Side-chain swaps in an antibody against a DUF1844 protein

The antibody Fv covered a mixed surface on its target, a DUF1844 domain-containing protein from unclassified Acidobacteriota: helices bearing both glutamates and hydrophobic side chains, and a neighbouring proline-rich loop. All structures and binding effects described here came from computation, not from measurement.

Target sequence: MSLLTSAMFQMGLAARPGEPPPPPDLVAAQETIDLLLVLQEKTKGNLTKEEEEILNGGLYELRMAFVELNRRMGRPVR

Starting antibody: VH: EVQLQQSGPELVKPGASVKMSCKASGYTFTIYIMNWVKQSHGKSLEWIGRIDPENGETFYNQKFKGKATLTVDKSSRTAHMELRSLTSADSALYFCVRQGLLPGSAFDYWGQGTTVTVSS VL: DILLTQSPAILSVSPGERVSFSCRASQSVSIVLHWYQQRTNGSPRLVIKYASMLESGIPSRFSGSGSGTDFTLSINSVESEDIADYYCQQNLYSESTFGGGTKLEIK

Predicted starting complex, target first:
């Protein structure tokens, strides 16, 4: 969960109470997504059902949001 | 299938409190944030607040602090909202709503709503 | 406080016409803007998430566009089942907010 949340902040798609969202950093967000993909593969078959749901579902939504944000900003995707 | 089943309509007197329930089924209750939304007379939607069912942490719309209290019972997969010091302005339709897994996720499943009527 | 202004309050269109719903934010919400449909006596139903992503089970005649402060929900060929109220929502900031809604009528 922590890495998923971090990626959302890196994309400027979340804000803490009383604060504006951080400026987008799509390079950092891509690196975080890449780490999550490695984690997904390395933990395959070794997660609780809840952990698997969070990782698989969260990563799917995160990647879709990343593609949409990147399309709007016109930045290259690694 | 995901379902949020809310408690039935409430007819209450001004000054009283009401506590409504929202029973979740068809998904892992503890990993999705639960939100509550007020709909006044068929139109405006107002976000009331949210609760993390895992640890009970809450965050409220400033307008509803002191009015609404959100709680969860993990063992029964049920969220509750209590409204206190009711006035006619609190007469509305109240929804519980599941949020997706990420901060900023959309509200993907809505309960059927609980009608609260405050009669003088 | 992020104010979402939806206009117009009422849209009246003939079946088969293209219709567009406007949502304007008082400050940037990036792409964290979602659209909901609410039919008479029903609960809101998610239609578009993150400005442009069609929710599973929603007909492809629905589309969304925009980012920042100006957003549009479109139906490219209105059907009678699309008669409903439509709401936008921002969930970027910690206190989520909704627009005032636009009613779609067929006429």
């Amino acid at each position: 969960m922590s890495l998923l949340t971090s990626a959302m902040f890196q994309m400027g798609l979340a804000a803490r109470p009383g604060e504006p969202p951080p400026p987008p950093d799509l390079v950092a967000a891509q690196e975080t997504i890449d780490l999550l993909l490695v984690l997904q593969e390395k933990t395959k078959g070794n997660l609780t059902k809840e952990e698997e749901e969070i990782l698989n579902g969260g990563l799917y939504e995160l990647r879709m949001a990343f593609v949409e944000l990147n399309r709007r900003m016109g930045r290259p995707v690694r | 299938e995901v379902q949020l089943q809310q408690s039935g309509p409430e007819l209450v007197k001004p000054g009283a409190s009401v506590k409504m329930s929202c029973k979740a089924s068809g998904y892992t209750f503890t990993i999705y944030i639960m939100n509550w939304v007020k709909q006044s007379h068929g139109k405006s939607l107002e976000w009331i607040g949210r609760i993390d069912p895992e640890n009970g942490e809450t965050f409220y719309n400033q307008k509803f602090k002191g009015k609404a209290t959100l709680t969860v019972d993990k063992s029964s997969r049920t969220a509750h909202m209590e409204l206190r010091s009711l006035t006619s302005a609190d007469s509305a339709l109240y929804f519980c709503v599941r949020q997706g897994l990420l901060p900023g996720s959309a509200f993907d499943y809505w309960g059927q709503g609980t009608t609260v009527t405050v009669s003088s | 406080d992020i104010l979402l202004t939806q206009s117009p309050a009422i849209l009246s269109v003939s079946p088969g016409e293209r219709v567009s719903f406007s949502c304007r934010a008082s400050q940037s919400v990036s792409i964290v803007l979602h659209w909901y449909q609410q039919r008479t006596n029903g609960s809101p139903r998610l239609v578009i998430k993150y400005a442009s992503m069609l929710e599973s089970g929603i007909p492809s005649r629905f589309s969304g566009s925009g980012s920042g402060t100006d957003f549009t929900l479109s139906i490219n060929s209105v059907e009678s089942e699309d008669i409903a109220d439509y709401y936008c929502q921002q969930n970027l900031y910690s206190e989520s907010t909704f627009g005032g809604g636009t009613k779609l009528e067929i006429k």

Residues are numbered sequentially along each chain. Antibody residues are marked heavy or light, and all others belong to the target. Heavy CDR1 lay against Glu50, Glu53 and Ile54, heavy CDR3 reached the helices around Met8 and Glu61, light CDR1 and CDR2 met near Glu68, and light CDR3 followed the loop from Leu13 to Pro21. Each variant was made from, and compared with, the best design so far, called the parent.

1. Heavy I31S + heavy G104D was predicted to bind far worse. In the parent, heavy Ile31 rested against Glu53 and Ile54, while heavy Gly104 only grazed Leu13. The variant could not be placed reliably on the target. Lost hydrophobic packing or a new charge beside a leucine could have been responsible, but the two swaps were not separated.

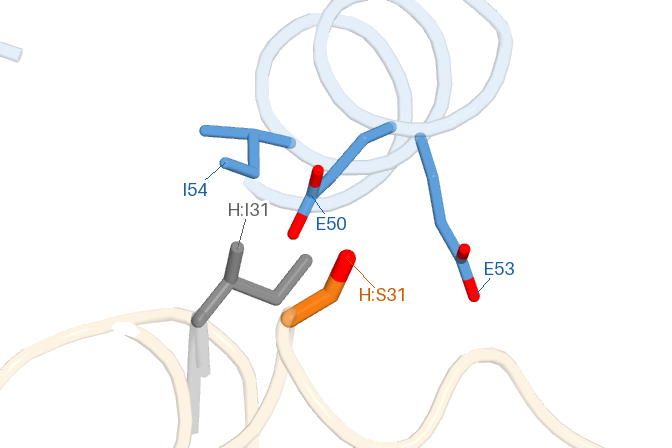
Heavy I31S near Glu50, Glu53 and Ile54, with the old side chain gray, the new one orange and target residues blue. Throughout, dashed lines are the polar contacts of just the one model drawn; only those that persist from model to model count as bonds in the text.

2. Heavy G104S alone was predicted to bind better. Where glycine had hardly reached Leu13, serine formed a hydrogen bond to its backbone. A small hydroxyl group probably suited this spot because it could satisfy a backbone polar group while taking little room. This variant became the parent.

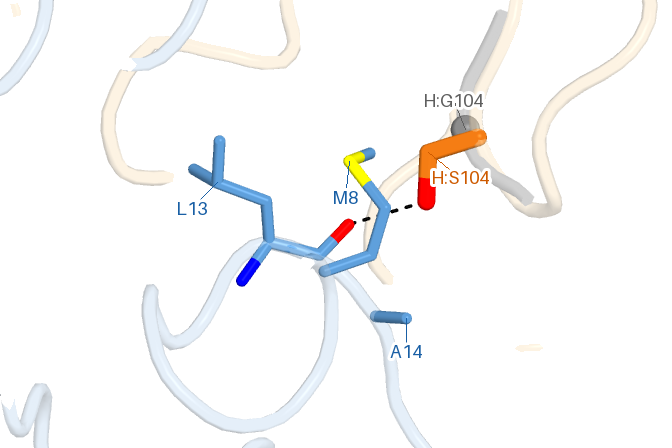
Heavy G104S beside Met8, Leu13 and Ala14.

3. With heavy S104R + light S52A, predicted binding was much worse. Heavy Arg104 gave up the hydrogen bond to Leu13, instead lying against Ala14 and bonding to the Ala15 backbone. Light Ala52 lost the serine's hydrogen bond to Glu68 and merely brushed Glu68 and Arg72, and light Tyr50 lost contact with Met8. The new contacts apparently did not repay these losses, though either swap could have dominated.

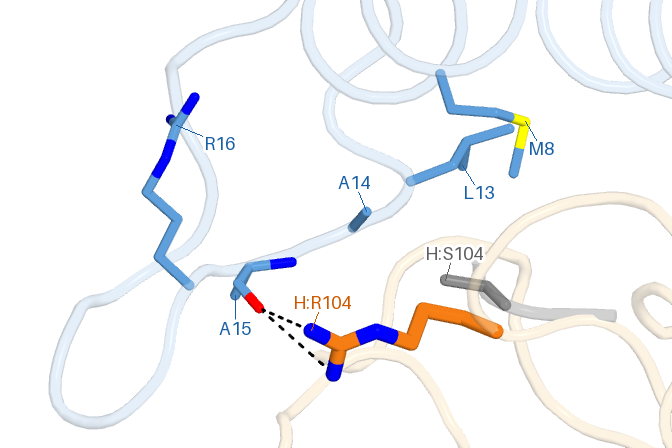
Heavy S104R with Leu13, Ala14, Ala15 and Arg16.

4. Light I31V was predicted to bind far worse. The isoleucine had touched Leu13, Glu68 and Leu69, whereas valine reached only Glu68. The backbone hydrogen bond between light Leu92 and Ala15 also disappeared. Valine is just one carbon smaller, but that carbon seemed necessary to span the gap between the target's loop and helix.

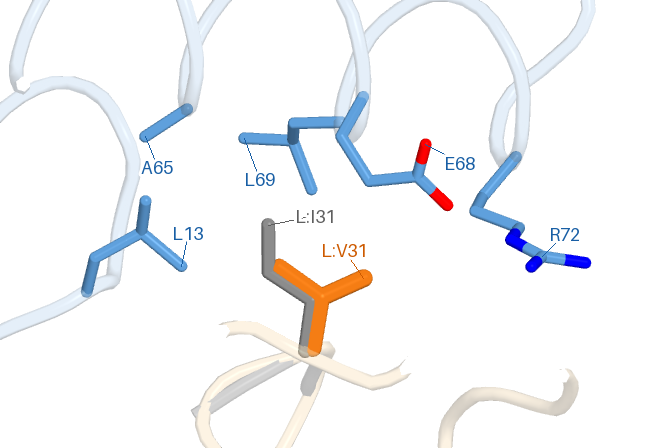
Light I31V among Leu13, Glu68 and Leu69.

5. Heavy S105D made predicted binding worse. The serine had hydrogen-bonded to Glu61, and aspartate instead put a negative charge beside that carboxylate. Repulsion was the likely cause, and the disturbance spread: light Tyr50 lost its own hydrogen bond to Glu61, heavy Leu101 left Gly58, and heavy Tyr32 no longer packed against Glu53.

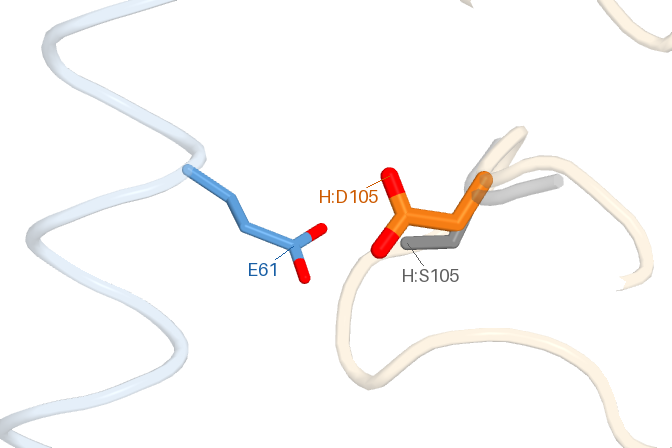
Heavy S105D next to Glu61.

6. The light V32Y variant was predicted to bind much worse. The valine had sat against Leu13, and with tyrosine there, no dependable model of the complex emerged. The aromatic ring may have been too large for a space that suited a compact side chain.

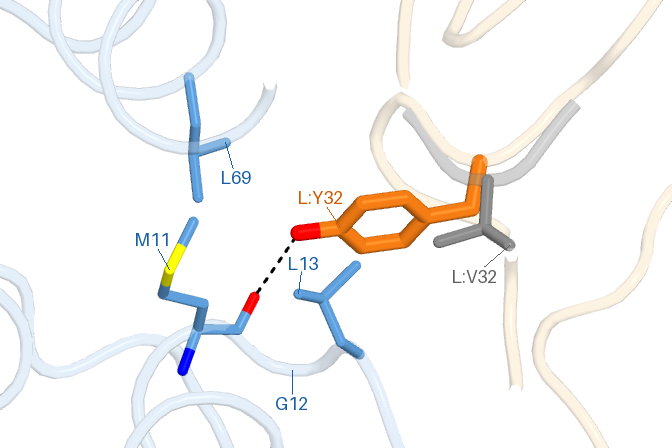
Light V32Y near Met11, Gly12, Leu13 and Leu69.

7. Heavy S105D + light S52T was predicted to bind worse. Light Thr52 kept the serine's hydrogen bond to Glu68 and added packing there. Heavy Asp105 again replaced a hydrogen bond with a like charge near Glu61. Although light Lys49 gained a salt bridge to that glutamate, light Tyr50 lost its hold on it, and heavy Leu101 left Gly58. The resemblance to variant 5 suggested that the aspartate was the main liability.

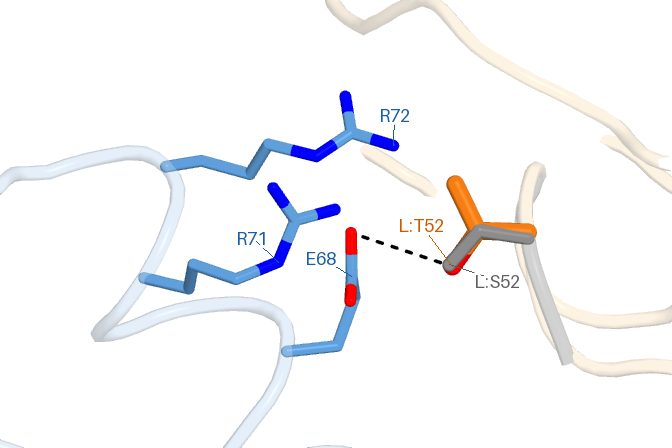
Light S52T with Glu68, Arg71 and Arg72.

8. For heavy I31M + heavy S105N, the prediction was far worse binding. The swaps replaced the isoleucine lying on Glu53 and Ile54 and the serine bonded to Glu61. Each kept the broad chemical class while altering shape, yet the variant had no trustworthy placement, so its contacts could not show which mattered.

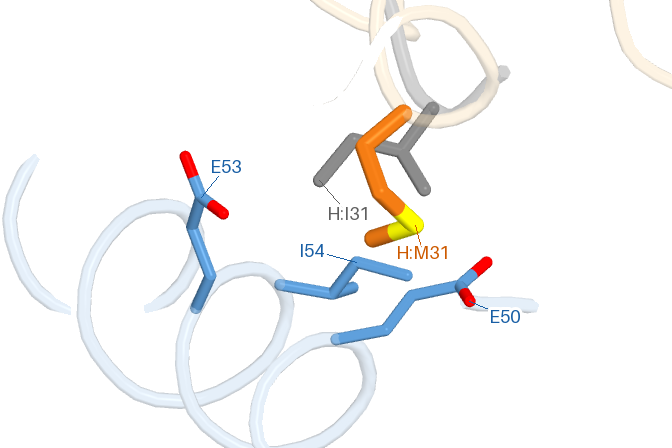
Heavy I31M laid onto the parent's pose, near Glu50, Glu53 and Ile54.

9. Heavy T30P + heavy L102E was predicted to bind far worse. Heavy Thr30 had scarcely touched Glu50, but heavy Leu102 had nestled among Leu4, Met8, Gly58, Glu61 and Leu62. The variant's binding geometry was uncertain. A carboxylate in that largely hydrophobic pocket, next to Glu61, was a plausible cause, although proline might also have distorted heavy CDR1.

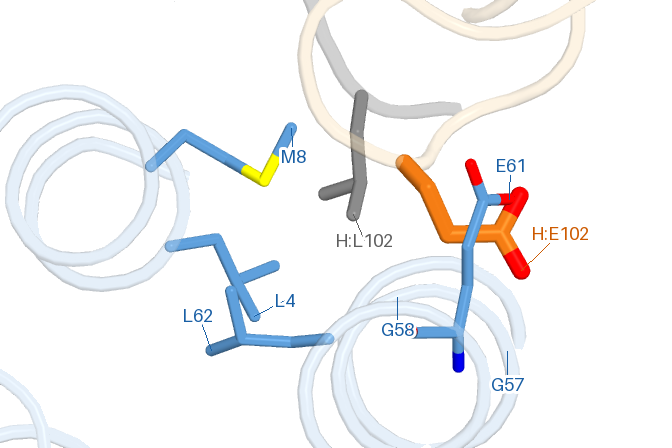
Heavy L102E laid onto the parent's pose, among Leu4, Met8, Gly58, Glu61 and Leu62.

10. Predicted binding was worse with light S94G. The serine had hydrogen-bonded to the Ala15 backbone and leaned on Pro17, while glycine kept only a faint contact with Ala15. Even this small side chain appeared to help secure the target's loop.

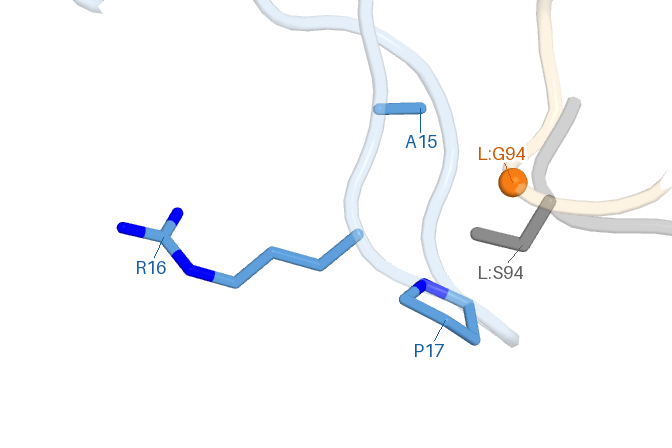
Light S94G beside Ala15, Arg16 and Pro17.

11. Heavy I31W was predicted to bind much worse. The parent's fit of isoleucine against Glu53 and Ile54 gave way to a complex that could not be modelled with confidence. Tryptophan is also hydrophobic, so the result suggested that size and shape mattered on this patch of helix.

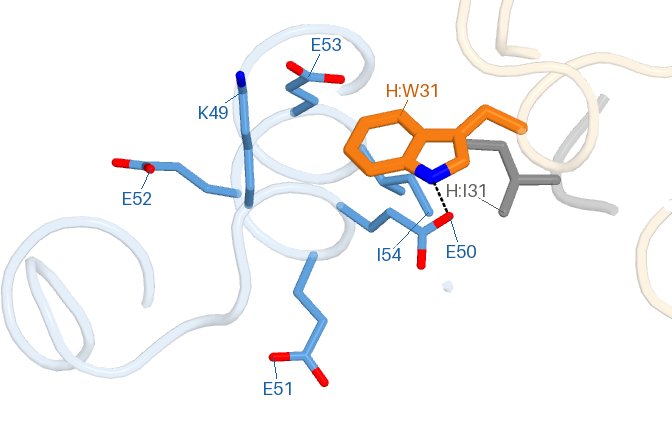
Heavy I31W along the target stretch from Lys49 to Ile54.

12. Heavy I31F gave far worse predicted binding. Phenylalanine kept contact with Ile54 but touched Glu50 in place of Glu53. Packing was also lost between heavy Thr28 and Glu50, heavy Tyr32 and Glu53, and heavy Leu101 and Gly58. The ring seemed to find room only at its neighbours' expense.

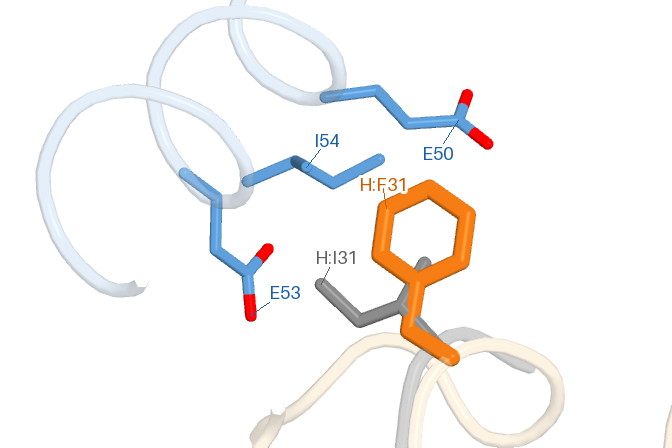
Heavy I31F with Glu50, Glu53 and Ile54.

13. Light I31M was predicted to bind far worse. Methionine touched Leu13, Glu68 and Leu69 just as isoleucine had, so the local contacts did not explain the result. The light chain even gained contacts with Gly12, Leu13 and Ala15, but heavy Thr28 lost Glu50 and heavy Tyr32 lost Glu53. The antibody may have shifted toward the loop, loosening heavy CDR1.

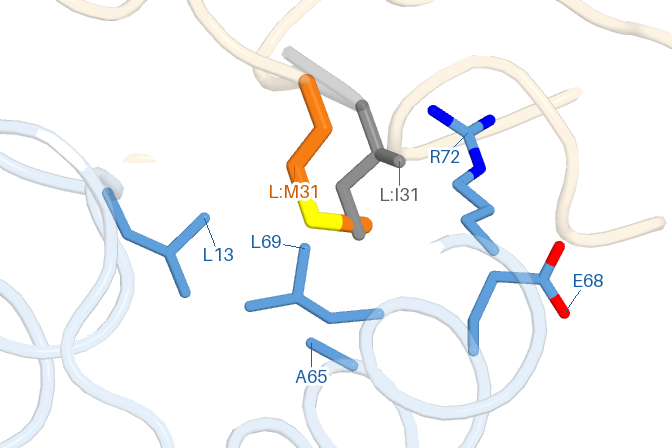
Light I31M among Leu13, Glu68 and Leu69.

14. With heavy I31R, the antibody was predicted to bind much worse. Arginine might have seemed a good partner for nearby Glu50 and Glu53, but no convincing bound arrangement was found. Opposite charge was apparently no substitute for the isoleucine's packing against Glu53 and Ile54.

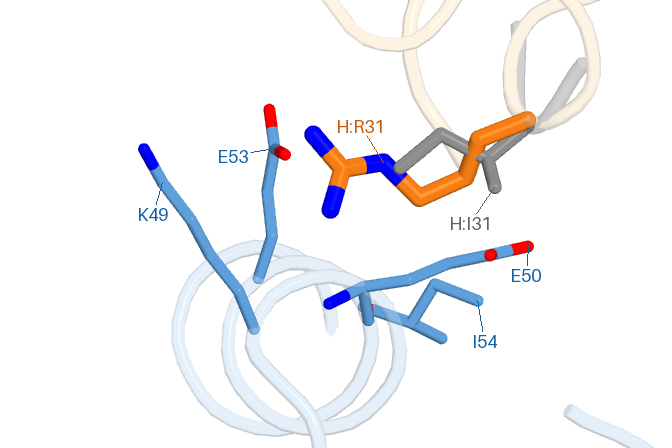
Heavy I31R laid onto the parent's pose, near Lys49, Glu50, Glu53 and Ile54.

15. Heavy Y32R + light M53R was predicted to bind better. Heavy Arg32 replaced the tyrosine's hydrogen bond and packing at Glu53 with a salt bridge. Light Met53 had lain against Met64, Ala65 and Glu68, and arginine kept the Met64 contact while forming a salt bridge to Glu68. Light Lys49 and light Tyr50 also gained contact with Met64, and light Ile31 with Arg72, although light Leu92 lost its backbone bond to Ala15. Charge pairing probably drove the gain, but neither swap could be credited alone. Both were carried forward with heavy G104S as the new parent.

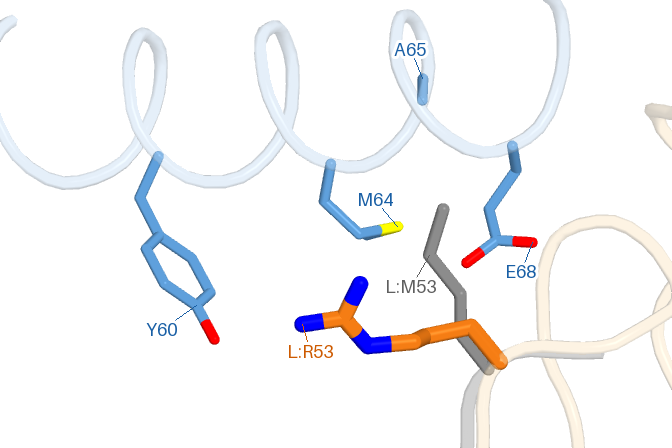
Light M53R with Tyr60, Met64, Ala65 and Glu68.

16. Heavy T28I + light L92Y led to far worse predicted binding. Heavy Ile28 touched Lys49, Glu50 and Glu53 but could not make the threonine's hydrogen bond to Glu53. Light Tyr92 kept the leucine's contacts and added packing and a backbone bond at Ala15. However, light Tyr93 moved from Pro21 to Ala15, light Ser94 lost its bond to Ala15, and heavy Phe59 left Pro17. Either the missing hydroxyl or the rearranged loop contacts could have been costly.

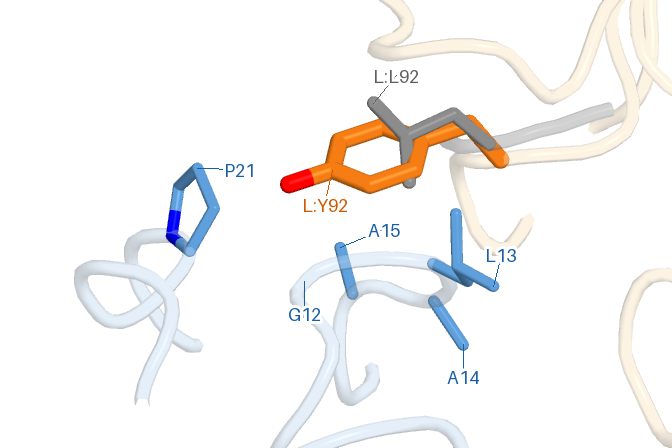
Light L92Y beside Leu13, Ala14, Ala15 and Pro21.

17. Heavy I31L + heavy R32S was predicted to bind much worse. Leucine still touched Glu53 and Ile54 and also reached Glu50, but serine made no lasting contact where arginine had paired with Glu53. Heavy Leu101 left Gly58, while light Leu92 regained its backbone bond to Ala15. The lost salt bridge was a likely contributor, though the leucine's different branching may also have hurt.

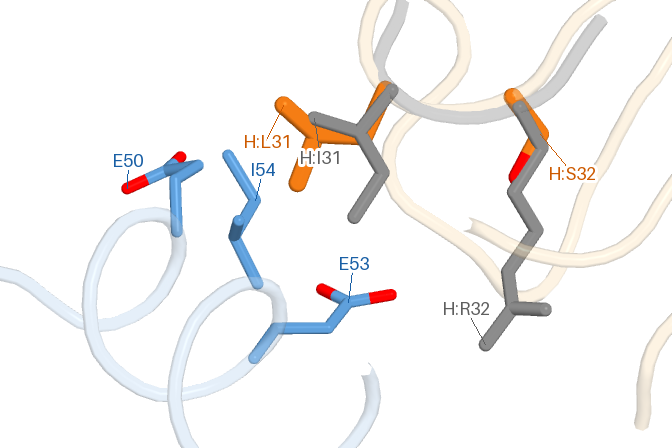
Heavy I31L + heavy R32S near Glu50, Glu53 and Ile54.

18. For light Y93F + light S94E, predicted binding was far worse. Phenylalanine rested on Pro21 as tyrosine had. Glutamate stayed against Pro17 but bonded to the backbone of Gly18 instead of Ala15. Together with variant 10, this pointed to the value of the serine's bond to Ala15, without ruling out a role for the tyrosine's hydroxyl.

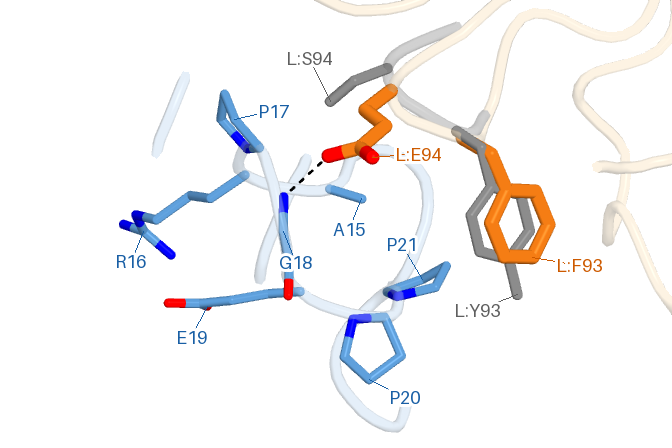
Light Y93F + light S94E along the target loop from Ala15 to Pro21.

The best design was variant 15, which carried heavy Y32R + heavy G104S + light M53R. It was predicted to bind far better than the starting antibody, and its interface was modelled with confidence.

Final antibody: VH: EVQLQQSGPELVKPGASVKMSCKASGYTFTIRIMNWVKQSHGKSLEWIGRIDPENGETFYNQKFKGKATLTVDKSSRTAHMELRSLTSADSALYFCVRQGLLPSSAFDYWGQGTTVTVSS VL: DILLTQSPAILSVSPGERVSFSCRASQSVSIVLHWYQQRTNGSPRLVIKYASRLESGIPSRFSGSGSGTDFTLSINSVESEDIADYYCQQNLYSESTFGGGTKLEIK

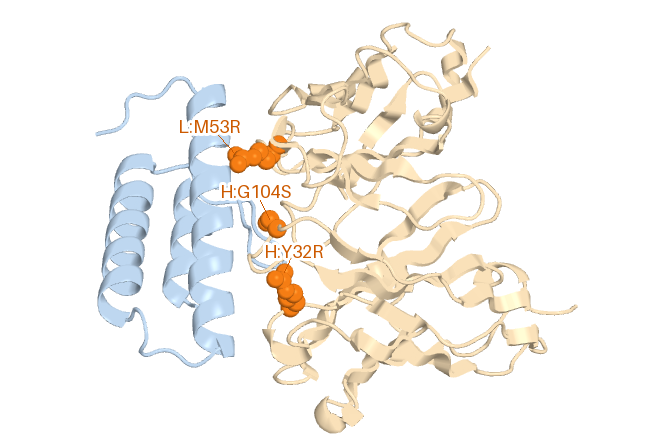
The whole final complex, with the target pale blue, the antibody pale orange and the side chains that differ from the start as orange spheres.

Against this target, the predictions favored closely fitted hydrophobic side chains: heavy Leu102 in the pocket by Leu4, Met8 and Leu62, heavy Ile31 on Glu53 and Ile54, and light Ile31 and light Val32 around Leu13. They favored small hydroxyl-bearing residues for hydrogen bonds, with heavy Ser104 and light Ser94 meeting the loop backbone and heavy Ser105 meeting Glu61. Positive charge was favored at heavy 32 and light 53, introduced together, where arginines could pair with Glu53 and Glu68.

The predictions disfavored an acidic side chain beside Glu61, aromatic bulk at heavy 31 or light 32, and loss of the serine at light 94. Charged residues at heavy 102 or heavy 104 also fared poorly, though only paired swaps tested them. Every variant that replaced the isoleucine at heavy 31 or light 31 was predicted to bind far worse, even when the change was conservative. The favored approach was to keep that packing intact and add polar or charged groups where they could reach a partner without disturbing it.